# Minibinder substitutions against a sigma 54 modulation protein

An arginine on a beta strand, with glutamates and valines close by, marks the binding site on the sigma 54 modulation protein / S30EA ribosomal protein from Planctomycetota. The binder is a 92-residue miniprotein. All structures and binding effects here are model predictions, and experiments might show otherwise.

Target sequence: MAISVHARGIRMTESLKSWVETKLESAVSRLGHRGQSVRVLLFDENGPNRGGEDKACRVVVRMARNETLVVEDKDVHIHALVDRVCDRIALAIDRRAERRRAHR

Starting binder sequence: MEVYEYELGKNAGFKFSYVIREDLSEETLRKLRADVMELLSKVPNSSEIDVRIDPEFGFLDVYYGEGVKKYRDEIVKEVREIIKRREEEDAQ

Modelled complex:
């Protein structure tokens, strides 16, 4: 499963990129072969009002059967942000797997 | 086409996002932006609205403040139709 990490308006050091890739790999590991791609964008969030949060993380997970999972969150602290997004991704993956088994 | 809505946090306003094709031509992207901006200029309190298009990541984001919130459902519907039309034109 391919994982790509991009940044806009945020400095992406090799250390940060490697850490993000590791966290994302862990978060999506339970997809196995159902996962097709993961794209991560870290960016500086600017709305019409200068909101309280400085950084945002958007993750798009493409899965089998043209399913797409999108998680986005915002925080002033980049590492806490990525941790929280990864937790939400893992939970969303589990919920989708449970729904697929339960839906008929 | 899917619409994803995100609350930006307290005091930060609101956002909804569309996943758009990543292979749209520059001409189509310009027309898409123009159509969306024209639509939004008609919304009361339009100064509280900001639009960003990320062609590399395939997103169109609409940021809006509290004064626009009551028009949200109509805006979401209308922007969706604009995106659909422009993407179909670029299917050639």

That arginine is the target's Arg58. Every substitution is made in the binder, and each candidate is compared with the working design, meaning the best one so far.

## 1. Asp54Tyr

Asp54, on the binder's third strand, forms a salt bridge with the target's Arg8. Asp54Tyr probably makes no real difference to predicted affinity, so the starting design stays.

The tyrosine lies against the target's Arg8 and Leu41, the binder shifts, and its Phe57 reaches the target's Val60. The added packing may just offset the lost charge pair.

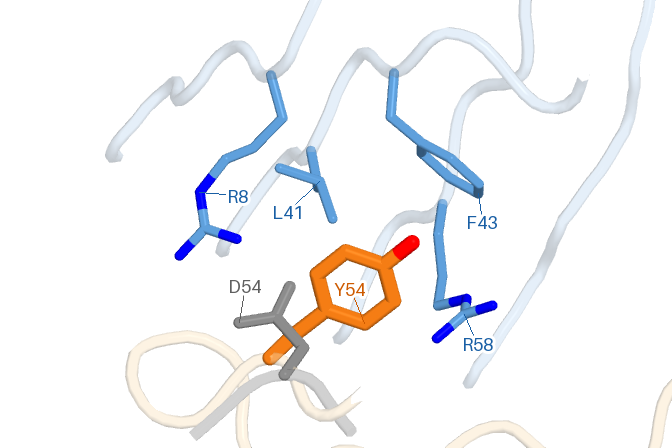
Asp54Tyr near the target's Arg8, Leu41, Phe43 and Arg58, with the old side chain in gray, the new one in orange and target residues in blue. These views use one predicted model apiece and draw its polar contacts as dashes; the text follows the consensus of the predictions, so the two can differ.

## 2. Lys15Gly

Lys15, on the second strand, pairs with the target's Glu45 and Glu72, despite the like charge of nearby Arg58. Our model suggests that Lys15Gly hinders recognition of the target, and it is dropped.

No reliable binding geometry emerges. Glycine removes the charge that links the glutamates and may also loosen the strand.

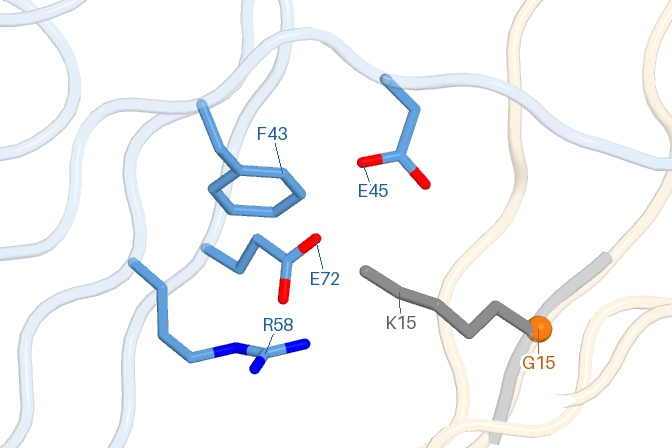
Lys15Gly overlaid on the working design's pose, with the target's Phe43, Glu45, Arg58 and Glu72.

## 3. Val19Leu, Phe57Tyr and Tyr64Gly

Val19 grazes the target's Arg62, and Tyr64 makes no lasting contact. Phe57, in a loop, rests on the target's His6, Arg39, Val40 and Leu41, with a backbone hydrogen bond to Arg39. Together, these substitutions have no appreciable effect on predicted binding and are not kept.

Leu19 brushes the target's Arg62 and Thr68, while Tyr57 loses Val40 and the hydrogen bond. The binder's Arg52 also nears the target's like-charged Arg50. Opposing effects could be cancelling.

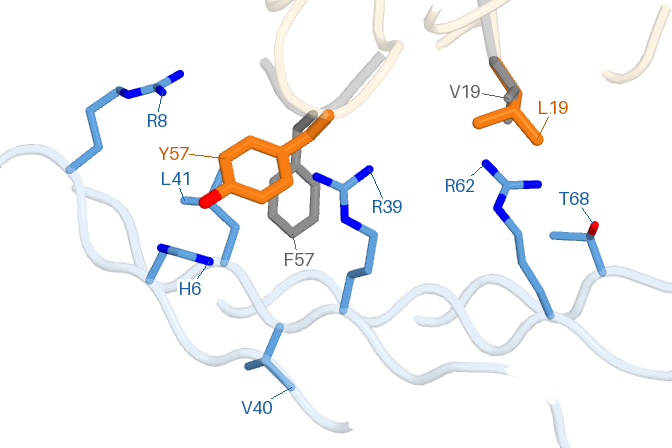
Phe57Tyr and Val19Leu among the target's His6, Arg39, Leu41, Arg62 and Thr68.

## 4. Gly65Ala

Gly65 sits in a loop with no persistent target contact. The Gly65Ala variant is expected to keep about the same affinity, and the working design stands.

The new methyl group only skims the target's Pro48, probably too lightly to matter.

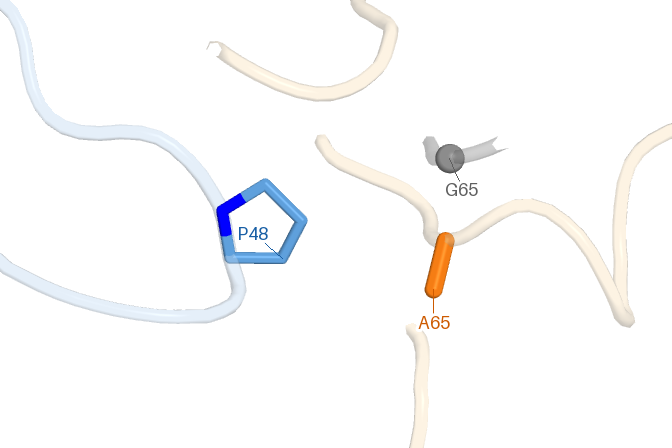
Gly65Ala beside the target's Pro48.

## 5. Phe57Ile

Phe57 covers the target's His6, Arg39, Val40 and Leu41. Relative to the working design, Phe57Ile is predicted to favor complex formation, and it is carried forward.

Isoleucine retains His6, Arg39 and Leu41 but gives up Val40 and the backbone bond to Arg39. The binder shifts: its Leu8 and Ile20 gain backbone hydrogen bonds with the target's Lys74 and Arg62, respectively, and its Glu22 settles against Arg39. A hydrophobic side chain more compact than phenylalanine or tyrosine may let the surfaces fit better.

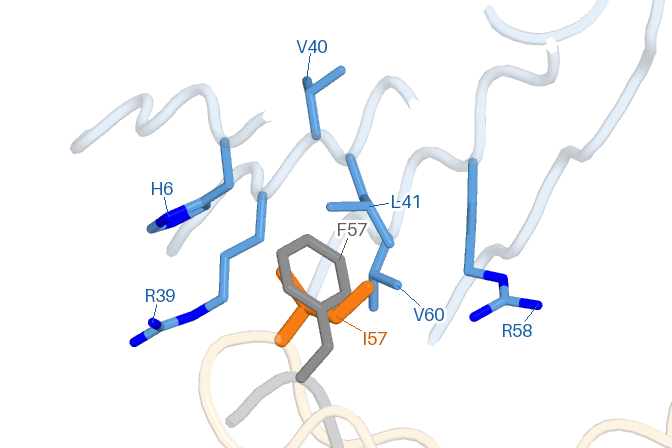
Phe57Ile with the target's His6, Arg39, Val40 and Leu41.

## 6. Asp54Glu and Phe59His

Asp54 pairs with the target's Arg8, while Phe59, on the fourth strand, lies over the target's Arg58, Val60 and Val70. The computed result is a large loss in affinity, and both substitutions are discarded.

The model cannot place this binder with confidence. A polar histidine may suit the valines poorly, or the longer acid may be misplaced; the two effects cannot be separated.

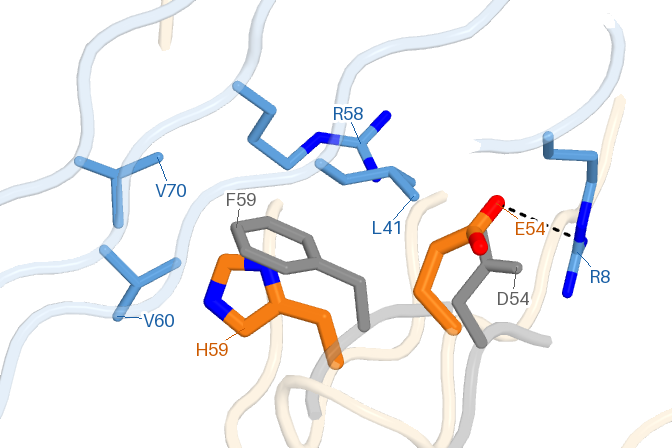
Phe59His and Asp54Glu near the target's Arg8, Arg58, Val60 and Val70.

## 7. Ile20Val

Ile20, in a loop, has a backbone hydrogen bond with the target's Arg62. Our model suggests that Ile20Val weakens recognition, so isoleucine stays.

The binding geometry becomes uncertain. Valine has the same backbone, so the contact alone does not explain the loss; the isoleucine side chain may help hold the loop in shape.

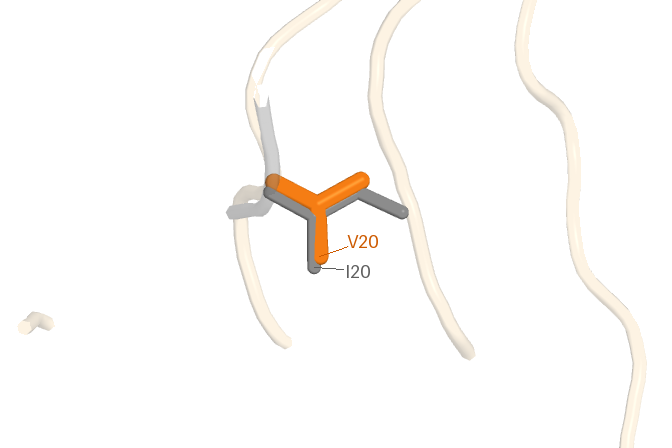
Ile20Val, with no target residue near enough to show.

## 8. Tyr6Gln and Ile20Asp

Tyr6, on the first strand, leans on the target's Glu72, and Ile20 makes its backbone bond with the target's Arg62. Introduced together, Tyr6Gln and Ile20Asp impair predicted binding and are rejected.

No dependable pose remains. Either the missing aromatic surface or the charge replacing a hydrophobic loop residue could be responsible.

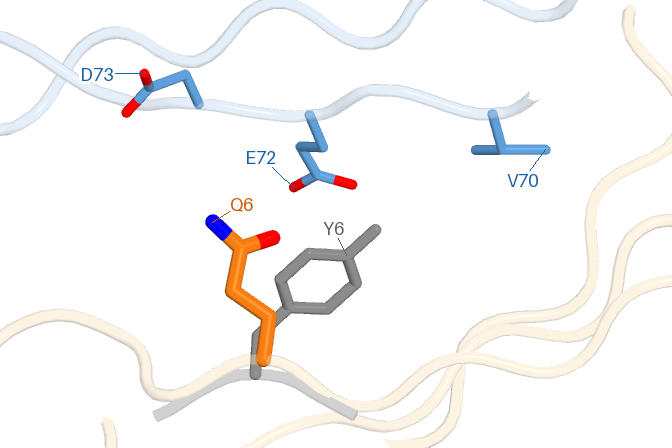
Tyr6Gln near the target's Val70, Glu72 and Asp73.

## 9. Ile20Glu

Ile20 meets the target's Arg62 through a backbone hydrogen bond. The Ile20Glu variant is expected to lose a great deal of affinity and is set aside.

The binder has no well-defined placement, even though an acid might seem a natural partner for arginine. Since valine also fares worse, both the shape and the hydrophobicity of isoleucine probably matter.

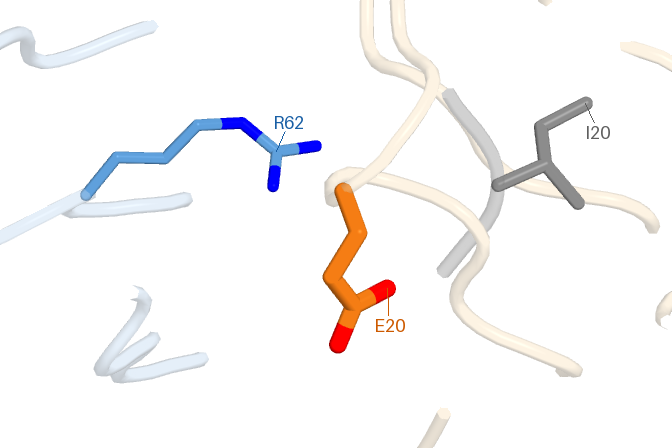
Ile20Glu overlaid on the working design's pose, beside the target's Arg62.

## 10. Tyr4Leu

Tyr4, on the first strand, rests against the target's Val70. Relative to the working design, Tyr4Leu seems in the model to disfavor complex formation, so tyrosine is retained.

The predicted arrangement is unreliable. Leucine is hydrophobic, but it may lack the reach and flat face needed to cover this valine.

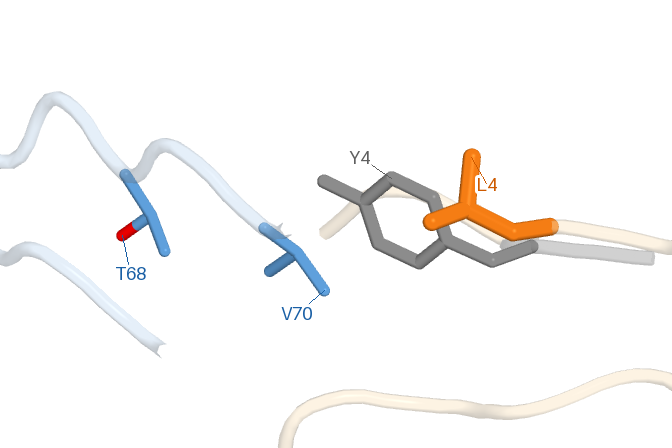
Tyr4Leu overlaid on the working design's pose, with the target's Thr68 and Val70.

## 11. Lys15Met, Ile57Ala and Phe59Leu

Lys15 bridges the target's Glu45 and Glu72. Ile57 contacts the target's His6, Arg39 and Leu41, and Phe59 its Arg58, Val60 and Val70. The prediction for this trio is a steep fall in affinity, and none is kept.

The model finds no convincing complex. Removing a charge while shrinking two hydrophobic contacts plausibly leaves too little anchorage, though no single substitution can be blamed.

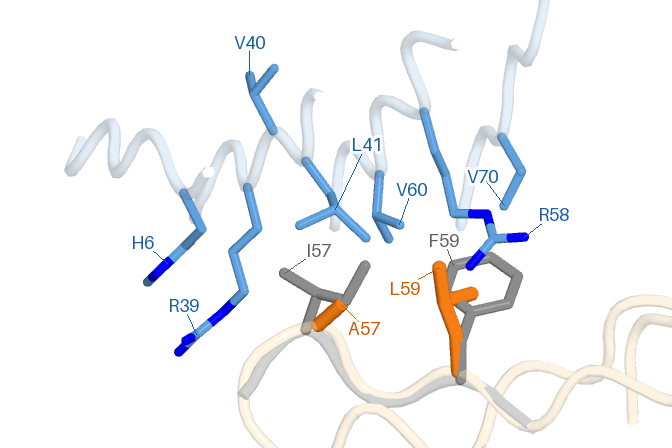
Ile57Ala and Phe59Leu overlaid on the working design's pose, near the target's Arg39, Leu41, Arg58, Val60 and Val70.

## 12. Tyr4Trp, Phe59Trp and Asp61Val

Tyr4 and Phe59 both touch the target's Val70, with Phe59 also covering Val60 and Arg58. Asp61, on the fourth strand, forms a salt bridge with that arginine. Our model suggests that this combination severely hinders recognition, and the working design is unchanged.

No trustworthy pose results. The tryptophans may crowd each other around Val70, while valine cannot balance the charge of Arg58.

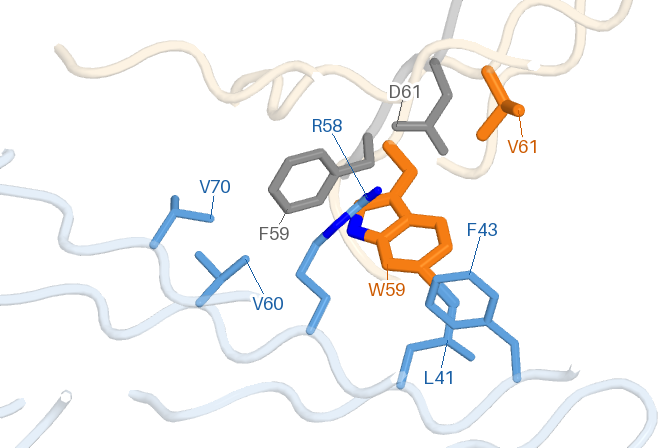
Phe59Trp and Asp61Val with the target's Phe43, Arg58, Val60 and Val70.

## 13. Lys15Leu and Phe59Gly

Lys15 pairs with the target's Glu45 and Glu72, and Phe59 spans the target's Arg58, Val60 and Val70. In this binder, Lys15Leu with Phe59Gly greatly impairs predicted binding, so both are dropped.

The binder's position is again unresolved. Leucine cannot form salt bridges, and glycine probably leaves a gap over the valines. Either could be costly.

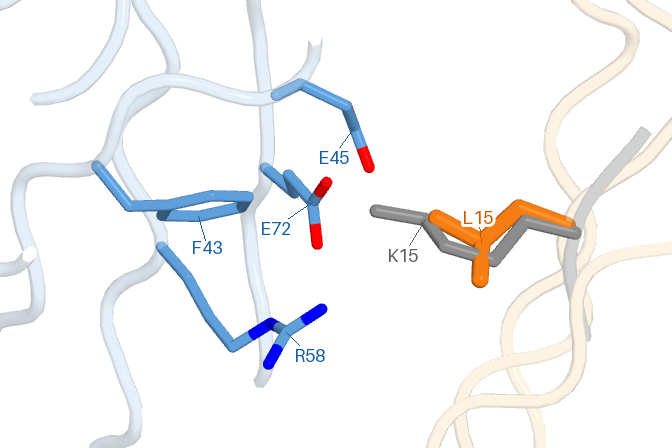
Lys15Leu overlaid on the working design's pose, with the target's Phe43, Glu45, Arg58 and Glu72.

## 14. Asp54Tyr

Asp54 still forms its salt bridge with the target's Arg8, now in a binder carrying Ile57. The Asp54Tyr variant is expected to gain substantial affinity and becomes the working design.

Tyrosine again lies against the target's Arg8 and Leu41. The binder's Ile57 gains a backbone hydrogen bond with the target's Arg62 as Ile20 loses its own, and the binder's Glu22 no longer presses against Arg39.

Only position 57 distinguishes this from candidate 1, where the same substitution is neutral. Both positions touch the target's Leu41, so the smaller isoleucine may let the tyrosine sit more favorably.

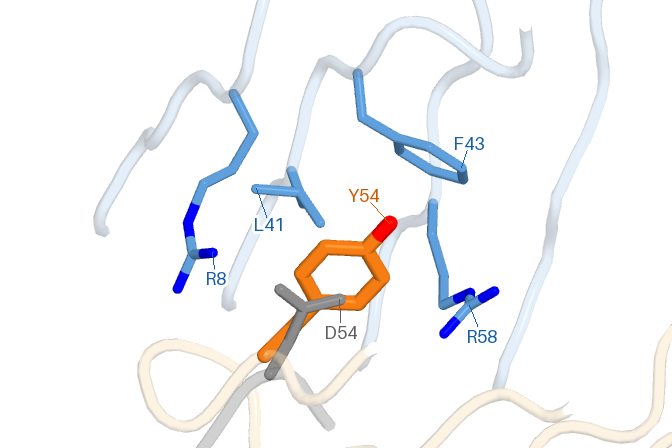
Asp54Tyr with the target's Arg8, Leu41, Phe43 and Arg58.

## 15. Asn11Gly, Ser17Ala and Glu74Asp

Ser17, on the second strand, hydrogen bonds with the target's Arg58. The binder's Asn11, in a loop, and Glu74, in its second helix, have no stable target contacts. Relative to the working design, the set is predicted to favor complex formation, and all three are adopted.

Ala17 only brushes Arg58, Gly11 and Asp74 remain uninvolved, and the binder's Lys15 now also nestles against the target's Glu45. The serine's hydrogen bond appears dispensable, but the contacts do not show which substitution helps.

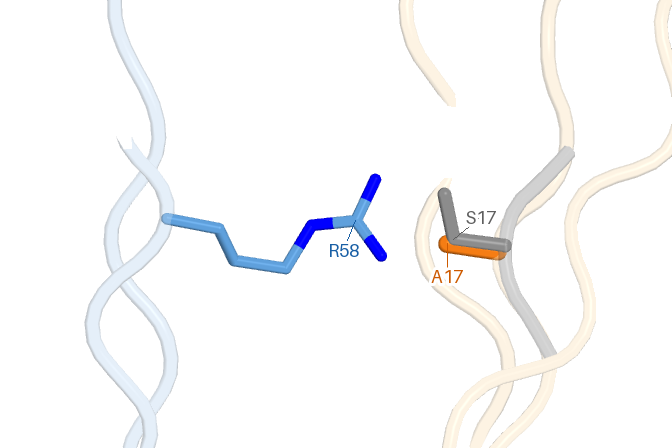
Ser17Ala beside the target's Arg58.

## 16. Val19Met and Arg21Lys

Val19, on the second strand, lightly touches the target's Arg62, while Arg21, in the following loop, has no steady partner. The computed result is a probable gain in affinity, and both substitutions are kept.

Met19 reaches the target's Thr68, and Lys21 still makes no lasting contact. Elsewhere, the binder's Arg52 hydrogen bonds with the backbone of the target's Asp44, Tyr54 meets the target's Phe43, and Glu56 gains a backbone bond with the target's Arg39. Lys15 loses its extra packing with Glu45. Methionine's reach is a plausible contributor, although it is not tested alone.

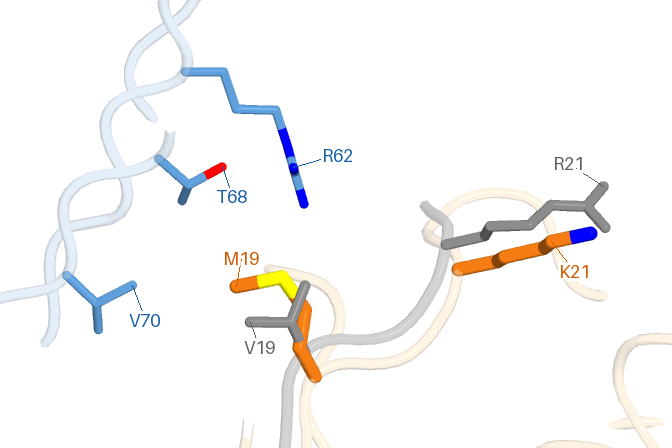
Val19Met and Arg21Lys near the target's Arg62, Thr68 and Val70.

## 17. Ala17Met, Arg33Lys and Ile83Val

Ala17 grazes the target's Arg58. Arg33 and Ile83, in the first and second helices, make no regular target contact. Our model suggests that these substitutions hinder recognition, and they are not carried forward.

Met17 presses against Arg58, but the binder's Tyr6 leaves the target's Glu72, and Arg52 loses its bond with the target's Asp44. Added bulk may disturb the fit, though the helix substitutions could also contribute.

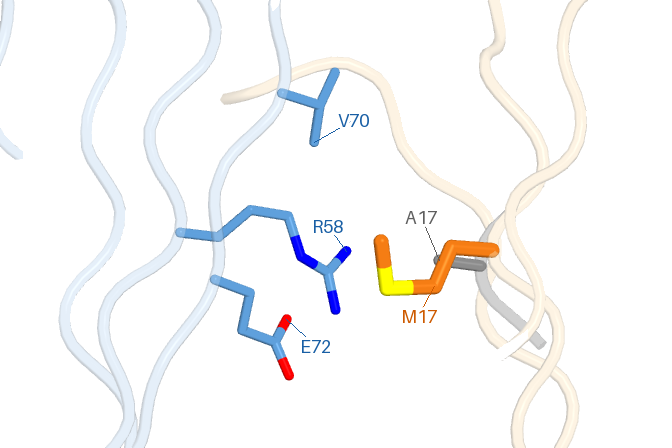
Ala17Met among the target's Arg58, Val70 and Glu72.

## 18. Ala17Met

Here only Ala17, with its light touch on the target's Arg58, is replaced. On its own, Ala17Met impairs predicted binding, so alanine stays.

Methionine again contacts Arg58, and the binder's Arg52 again loses its bond with the target's Asp44. This substitution is thus enough to cause a loss, probably because the space suits a small residue such as alanine or serine.

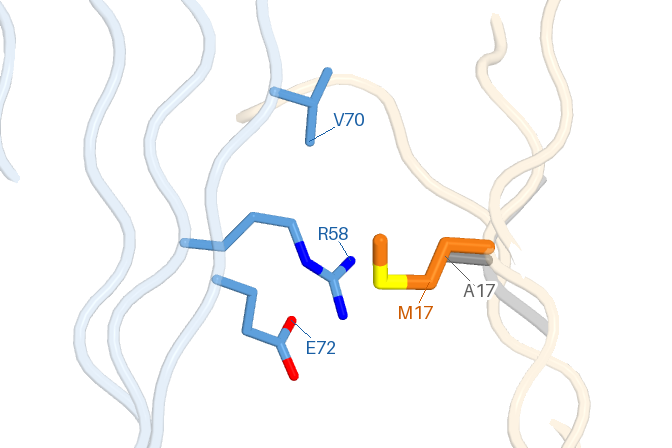
Ala17Met alone, with the target's Arg58, Val70 and Glu72.

## 19. Arg33Lys

Arg33, in the first helix, has no sustained contact with the target. The Arg33Lys variant is expected to keep roughly the same affinity, and the working design stands.

Lysine makes no steady contact either and preserves the charge, which likely explains the neutral result.

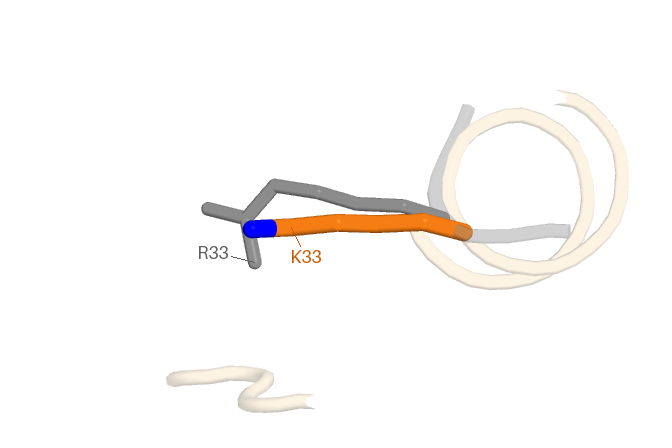
Arg33Lys, with no target residue close enough to draw.

## The resulting design

The best design overall is candidate 16, carrying Asn11Gly, Ser17Ala, Val19Met, Arg21Lys, Asp54Tyr, Phe57Ile and Glu74Asp. Its interface is modelled with confidence, and its predicted binding is far better than that of the starting design.

Final binder sequence: MEVYEYELGKGAGFKFAYMIKEDLSEETLRKLRADVMELLSKVPNSSEIDVRIYPEIGFLDVYYGEGVKKYRDDIVKEVREIIKRREEEDAQ

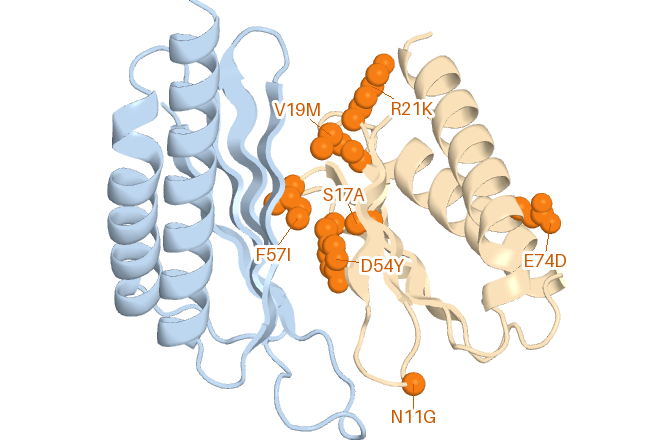
The whole final complex, with the target in pale blue, the binder in pale orange and side chains that differ from the start as orange spheres.

## What this target wants from a binder

The predictions favor hydrophobic cover for the target's strands. Compact Ile57 and aromatic Tyr54 work together around the target's Leu41, with the tyrosine also reaching Arg8 and Phe43. Phe59 covers the target's Arg58, Val60 and Val70, and every replacement fares far worse, though always alongside other substitutions. Tyr4 is preferred to leucine against the target's Val70, while Tyr6 and Met19 extend the cover to the target's Glu72 and Thr68.

Complementary charges surround this patch. The favored design keeps Lys15 between the target's Glu45 and Glu72, Asp61 at Arg58, Glu56 at Arg8, and Glu22 at Arg39 and Arg62. Its Arg52 hydrogen bonds with the backbone of the target's Asp44 and Glu45, and its Tyr63 also bonds with Glu45. Of these binder positions, only Lys15 is tested alone.

The predictions argue against removing the side chain of Lys15, putting a bulky residue at position 17, or replacing Ile20 with valine or an acid. They favor keeping Phe59 and judging positions 54 and 57 as a pair, since tyrosine at 54 gives a predicted gain with isoleucine at 57 but not with phenylalanine.